# Designing a minibinder against human BTBD19

Target: MEPLGLVVHGKAEPFSAALRSLVNNPRYSDVCFVVGQERQEVFAHRCLLACRCNFFQRLLGTEPGPGVPSPVVLSTVPTEAFLAVLEFLYTNSVKLYRHSVLEVLTAAVEYGLEELRELCLQFVVKVLDVDLVCEALQVAVTFGLGQLQERCVAFIEAHSQEALRTRGFLELSAAALLPLLRSDKLCVDEAELVRAARSWARVGAAVLERPVAEVAAPVVKELRLALLAPAELSALEEQNRQEPLIPVEQIVEAWKCHALRRGDEARGAPCRRRRGTLPREHHRFLDLSFK

Starting binder: SKIVFIRIWAWRHSPERIIRYAWEEAREYAEEGYEVWIFIFGGDEEELRRIFEALKELLEKAGLKVRIEIKDGTIWIEARE

Modelled complex:
């Protein structure tokens, strides 16, 4: 019995470089994408897209138009992120950047590119910082990316005060904010956390065209009002009268905890101090009640 | 054929604004001969259900050929004349 052949390989760099030269190249192209809000034209090659990606196989079909490229409008993906996807599809490699990786990740999820998704996830984790982490958390919650969600929450817990002051924090959905507010490890004084929640709700109110109280309703029960000093709770009542955020019943329960000198957990964890925060004088009676 | 693909982040907009935008874009592009693909991501499951039901009704009443699905927190719409 005799061997019939041997697989041999050429150099990978020249092969990849040749395919990379076709990215956004009208030469031999048979599809034109109109990408992003600027409606940038991006030329592509059906055979490479369809053989590498089932989403594009379905989107483009099997029939190229003779002589006239069929326009495909991708109105919301940034051109930079789309070009990164094309580079990956053509060459099986791509350079990722911190400023665009979340959009590339989003596109990878949308287009069903599991390997690119995993590569983007690994990169996001490596470049995670205080200015990126809330946007990354939102992406993770939106697409059910549990490992990224855990890493983002842990990062925020370690950099709590800085993270709460970011634009990304203000832009979180209620679903993304809930895991943060539920965390005992969120190292933020509760008075600061109430102020952060109001700022967050104001931004959401403007965007969603709804009252602040409606935007805040899914999350406000996670605020631990019994941890506020009496003066802070009184100030909260005054602010709540002018701009309602928190149901009066929740504020009343906090006053009852102070008046009765009990750390009662009647509806969750209303009295438990966040780990890593400094104890305050009025916490002494609350902590003793839980023992 | 011509195809337009539109992505909408549901949690960044009111349900009424999402419904109006998706309906207007689908109708306008379909009238220009496009096959329209709209993905609506994220948001509250109850709100997405309401958006789904409203868009299905509006697009079918507009006389468009519509395929609309909802799964895993995402609404997928394909529409054409």
């Amino acid at each position: 019995m005799e061997p019939l052949g041997l697989v041999v390989h050429g150099k990978a760099e020249p092969f990849s470089a040749a395919l990379r030269s076709l990215v956004n190249n009208p030469r031999y192209s048979d599809v034109c994408f109109v990408v992003g809000q600027e409606r940038q034209e991006v030329f592509a090659h059906r055979c490479l897209l369809a053989c590498r990606c089932n989403f594009f196989q379905r989107l483009l079909g099997t029939e190229p138009g003779p002589g006239v490229p069929s326009p495909v409008v991708l109105s919301t993906v940034p051109t930079e992120a789309f070009l990164a996807v094309l580079e990956f599809l053509y060459t099986n490699s791509v350079k990722l950047y911190r400023h665009s990786v979340l959009e590339v990740l989003t596109a990878a999820v949308e287009y069903g590119l599991e390997e690119l998704r995993e590569l983007c996830l690994q990169f996001v984790v490596k470049v995670l910082d205080v200015d990126l982490v809330c946007e990354a958390l939102q992406v993770a919650v939106t697409f059910g990316l549990g490992q990224l969600q855990e890493r983002c929450v842990a990062f925020i817990e370690a950099h709590s005060q800085e993270a709460l002051r970011t634009r990304g924090f203000l832009e979180l959905s209620a679903a993304a904010l809930l895991p943060l507010l539920r965390s005992d490890k969120l190292c933020v004084d509760e008075a600061e956390l109430v102020r952060a929640a109001r700022s967050w709700a104001r931004v959401g109110a403007a965007v969603l065209e709804r009252p602040v109280a409606e935007v805040a309703a899914p999350v406000v029960k996670e605020l631990r009002l019994a941890l506020l000093a009496p003066a802070e709770l009184s100030a909260l009542e005054e602010q709540n009268r002018q701009e309602p955020l928190i149901p009066v019943e929740q504020i009343v329960e906090a006053w009852k905890c102070h008046a009765l000198r009990r750390g009662d957990e009647a509806r969750g964890a209303p009295c438990r101090r966040r780990r890593g925060t400094l104890p305050r004088e009025h916490h002494r009676f609350l902590d003793l009640s839980f023992k | 054929s011509k195809i337009v693909f539109i992505r909408i982040w549901a949690w960044r907009h009111s349900p009424e604004r999402i419904i109006r935008y998706a309906w207007e874009e689908a109708r306008e592009y379909a009238e220009e001969g496009y096959e329209v693909w709209i993905f609506i991501f994220g948001g509250d499951e109850e709100e997405l259900r309401r958006i789904f039901e409203a868009l299905k009704e509006l697009l079918e009443k507009a006389g468009l050929k519509v395929r609309i699905e909802i799964k895993d927190g995402t609404i997928w719409i394909e529409a054409r004349e």

All structures and outcomes here are computed predictions, not laboratory measurements.

## The binder's second strand and N-terminus

Step 1. What do the substitutions F41R and D44S do to the starting binder?

Result: The design ranks far better and becomes the template, the best design so far, on which the next step builds. In strand 2, R41 keeps the phenylalanine's packing against target E110 and F143 and adds a salt bridge to E110. That charge pairing plausibly drives the gain, since loop position 44 makes no lasting contact, but neither substitution is tested alone.

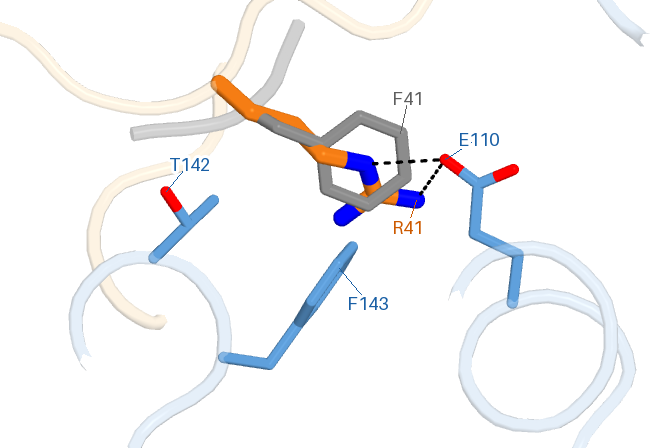
F41R beside target E110, T142 and F143, with the old side chain gray, the new one orange and target residues blue. These views use one predicted model apiece and draw its polar contacts as dashes; only those that persist from model to model count as bonds in the text.

Step 2. How does the template respond to V4E, S14V and R41Y?

Result: The trio is predicted to be tolerated, without gain, and is not kept. Y41 trades the salt bridge for a hydrogen bond to target E110 and also reaches T142. E4 adds a hydrogen bond to target S75, but binder F5 loses its backbone bonds there, possibly offsetting it. V14, like serine, rests against target L208.

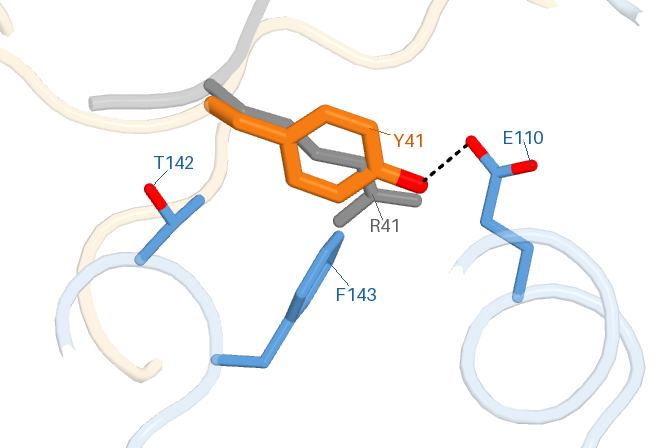
R41Y with target E110, T142 and F143.

Step 3. What follows from S1Q, K2V and R50Y?

Result: They are predicted to destabilize the complex and are dropped. Q1 gains hydrogen bonds to the target backbone at E63 and G65, V2 shifts from target P71 to S70, and position 50 stays unengaged. Packing against target L208 and E209 disappears, which may outweigh the new bonds.

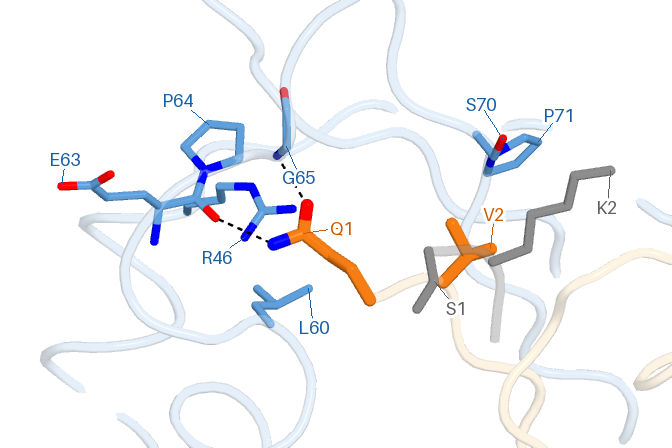
S1Q and K2V near target E63, P64, G65, S70 and P71.

Step 4. How do H13W, R41Y and S44T fare together?

Result: They rank slightly better and enter the template. Y41 again exchanges the salt bridge for a hydrogen bond to target E110, while still lying against F143. W13 only grazes target L208, and T44 has no steady partner. The contacts leave this small gain unexplained.

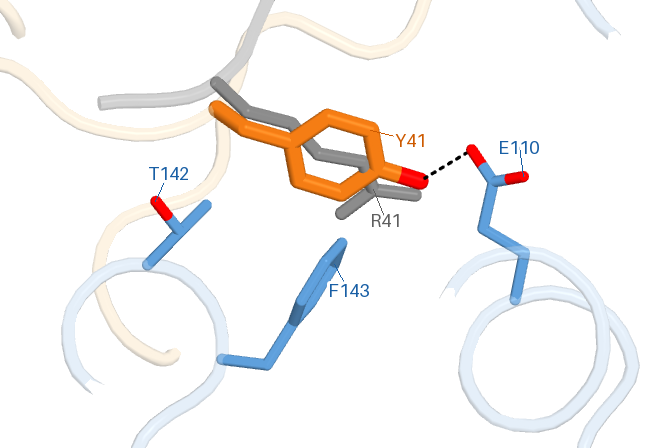
R41Y alongside target E110, T142 and F143.

Step 5. What is the effect of K2Y, W13H and E47Y?

Result: The set is predicted to be damaging, so the template stands. Where lysine met only target P71, Y2 also contacts P64, P69, S70 and V72 and hydrogen-bonds to R46. Y47 newly reaches target L208 and E214. However, binder I3 loses its backbone bond to target V73, and binder F5 leaves target F55 and L59. Extra peripheral contacts apparently cannot repay a loosened first strand.

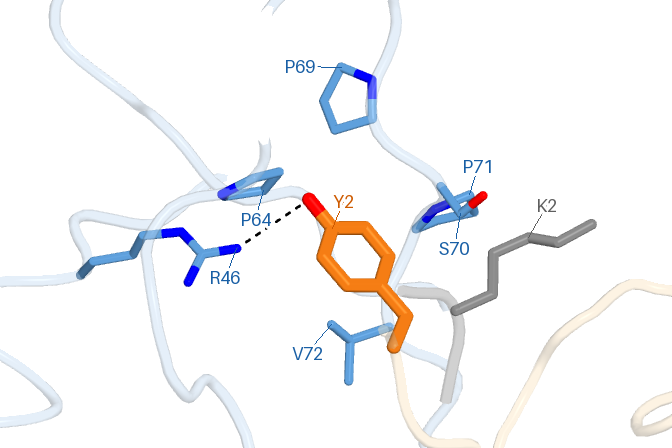
K2Y among target R46, P64, P69, S70, P71 and V72.

## The binder's helices and the loop after strand 1

Step 6. Where do W13F and R50E leave the design?

Result: It ranks about the same, and neither is retained. F13 skims target L208 as tryptophan did. In helix 2, E50 removes a positive charge near target R210, but binder F5 and W9 lose some packing, perhaps cancelling that relief.

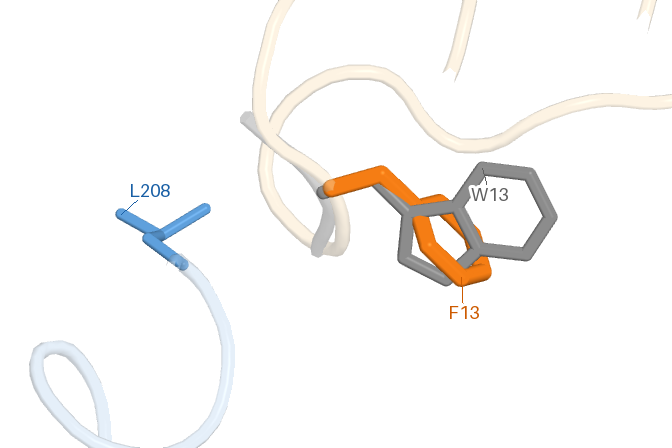
W13F next to target L208.

Step 7. What happens with A10S, W13H and E16D?

Result: Their predicted effect is neutral, leaving the template unchanged. In helix 1, the shorter D16 loses the salt bridge to target R210, while binder S14 gains a hydrogen bond to target E209, possibly in compensation. S10 and H13 make only glancing contacts around target L208.

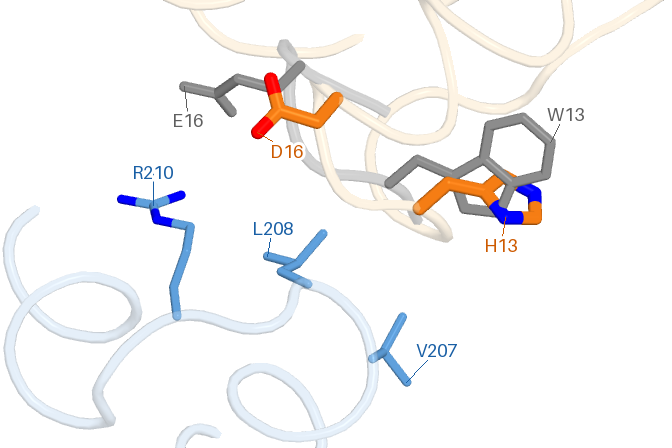
W13H and E16D with target V207, L208 and R210.

Step 8. How does W13H fare alongside Y21R and E35I?

Result: The combination is predicted to stabilize the complex slightly and is carried forward. H13 brushes target V207 as well as L208, R21 just reaches target T76, and position 35 remains out of contact. Such faint changes offer no clear explanation.

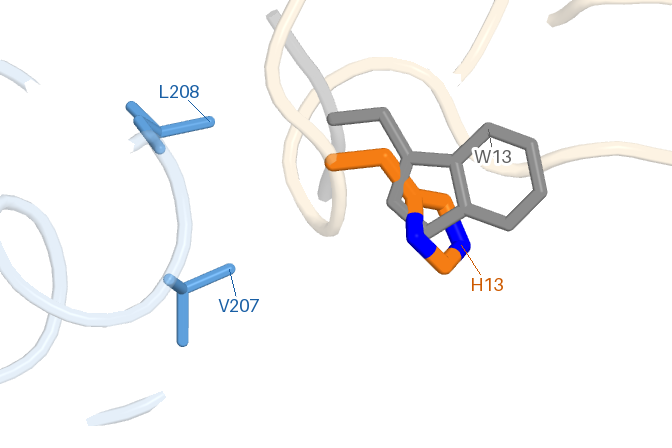
W13H near target V207 and L208.

Step 9. What comes of R21Y, I35R, E47M and K65E?

Result: This design ranks slightly better and becomes the template. Y21 gives up a light touch on target T76, R35 gains one on target L59, and position 65 has no partner before or after. M47 forfeits a salt bridge to target R210, so that bridge seems dispensable, though the source of the gain is unclear.

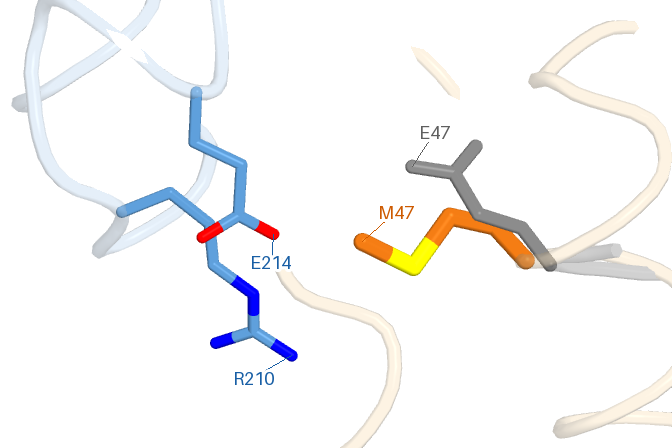
E47M with target R210 and E214.

## The binder's sheet and its paired edge

Step 10. Does I3L, in strand 1, change the ranking?

Result: Leucine is predicted to be tolerated but no better, so isoleucine stays. L3 preserves the backbone bonds to target P71 and V73 and extends its packing from L59 to L60 and V72. This hydrophobic patch appears to accept either shape.

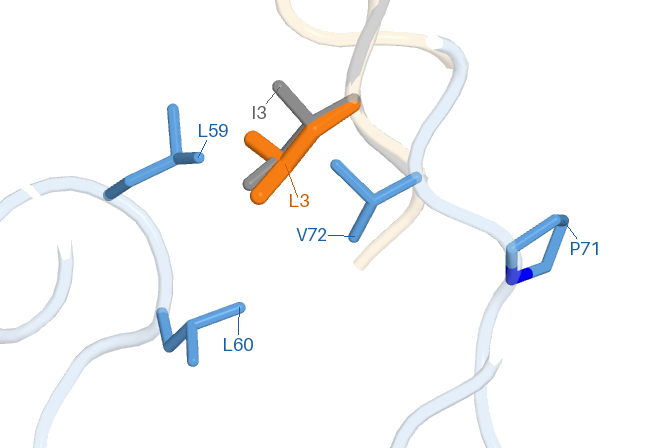
I3L among target L59, L60, P71 and V72.

Step 11. What does W76Y do in strand 4?

Result: It ranks level with the template and is set aside. Neither ring holds a steady contact with the target, which fits the lack of change.

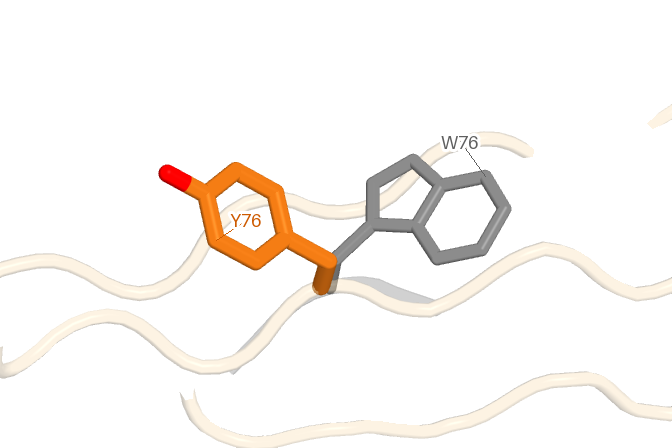
W76Y, with no target residue near enough to draw.

Step 12. How do I3F and E65K compare with the template?

Result: The pair is predicted to be neutral and is not adopted. F3 keeps the backbone pairing and the contact with target L59, and its larger ring adds V72. Binder F5 slips off target F55, perhaps an even trade. Position 65 remains uninvolved.

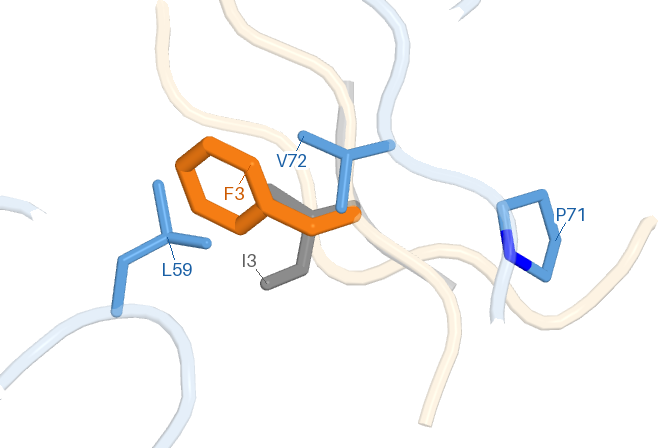
I3F beside target L59, P71 and V72.

Step 13. What happens with I3F and W76Y?

Result: Together they are predicted to be advantageous, and both join the template. F3 again adds target V72 to L59, while Y76 makes no lasting contact. This time binder F5 stays on target F55, binder W37 joins it, and binder R7 regains a hydrogen bond to the backbone of target T76. Neither substitution improved the ranking in steps 11 and 12, so the benefit may depend on the combination.

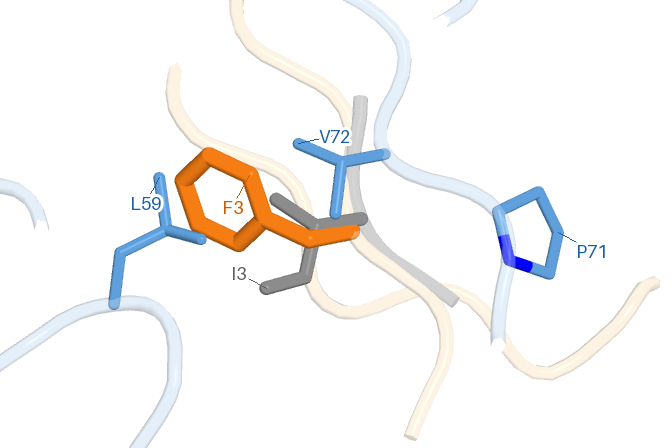
I3F with target L59, P71 and V72.

Step 14. What do K2T, V36I and F39R bring?

Result: They rank about the same and are not kept. T2 moves its packing from target P71 to S70 and hydrogen-bonds to the P71 backbone, but binder F3 loses its own bond there, suggesting a mere exchange. In strand 2, I36 stays clear of the target, and the binder's new R39 only grazes target F55 and E110.

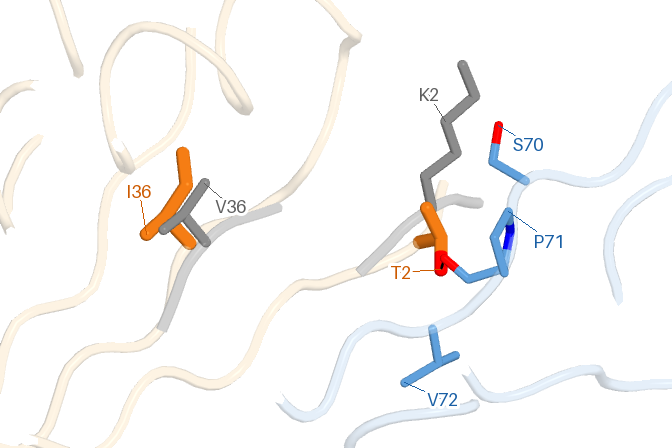
K2T and V36I with target S70, P71 and V72.

Step 15. How do V36I and F39R fare with F3I?

Result: This set is predicted to destabilize the complex, and the template is unchanged. I3 still meets target L59 and V72 but lacks the backbone bond to P71, and binder R7 loses hydrogen bonds to target T76. Positions 36 and 39 make no steady contact. Step 14 has similar losses without a penalty, which hints that phenylalanine matters here, although position 2 also differs.

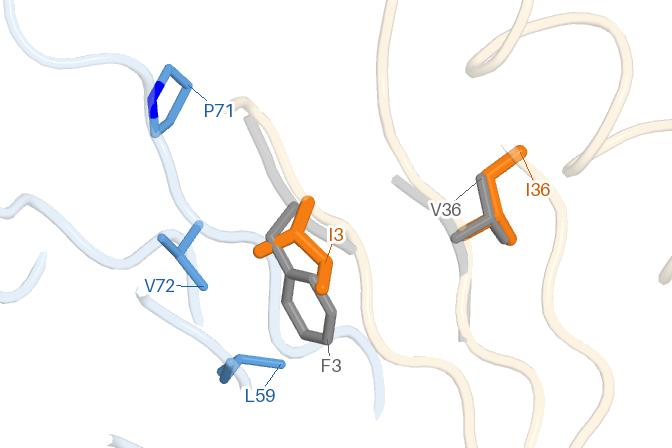
F3I and V36I with target L59, P71 and V72.

## The whole interface

The best design comes from step 13 and carries I3F, E35R, F41Y, D44T, E47M, K65E and W76Y. It ranks far better than the start, and its interface is predicted with confidence.

Final binder: SKFVFIRIWAWRHSPERIIRYAWEEAREYAEEGYRVWIFIYGGTEEMLRRIFEALKELLEKAGLEVRIEIKDGTIYIEARE

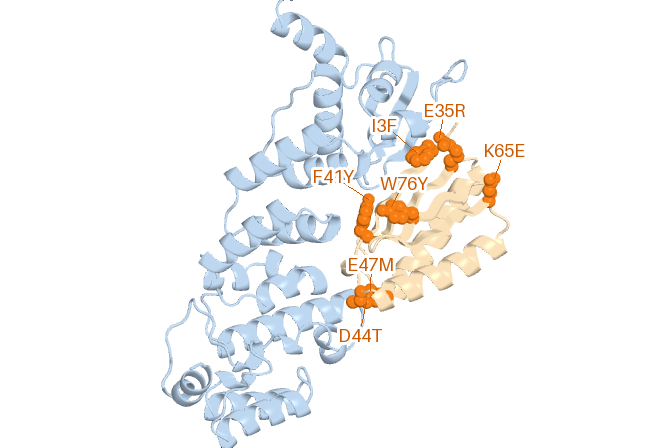
The final complex, with the target pale blue, the binder pale orange and side chains that differ from the start as orange spheres.

The predictions favor a first strand whose backbone pairs with target P71, V73 and S75. Binder position 3 suits a hydrophobic side chain against target L59 and V72, with phenylalanine preferred alongside Y76. Binder position 41 appears to suit arginine or tyrosine, which both pack against target F143 and offer E110 a polar partner.

Other binder residues carry the modelled interface but were never varied. Aromatic F5 covers target F55 and L74, positively charged R7 pairs with target E103 and E110, and the large rings of W9 and W11 lie around target T142. Binder E16 and R17 complement the charges of target R210 and E209.

Added bulk at binder position 13 shows no clear benefit, and the two sets that remodel the N-terminus together with a tyrosine in helix 2 both rank worse. The predictions favor keeping the first strand's pairing and packing intact, and avoiding peripheral contacts gained at their expense.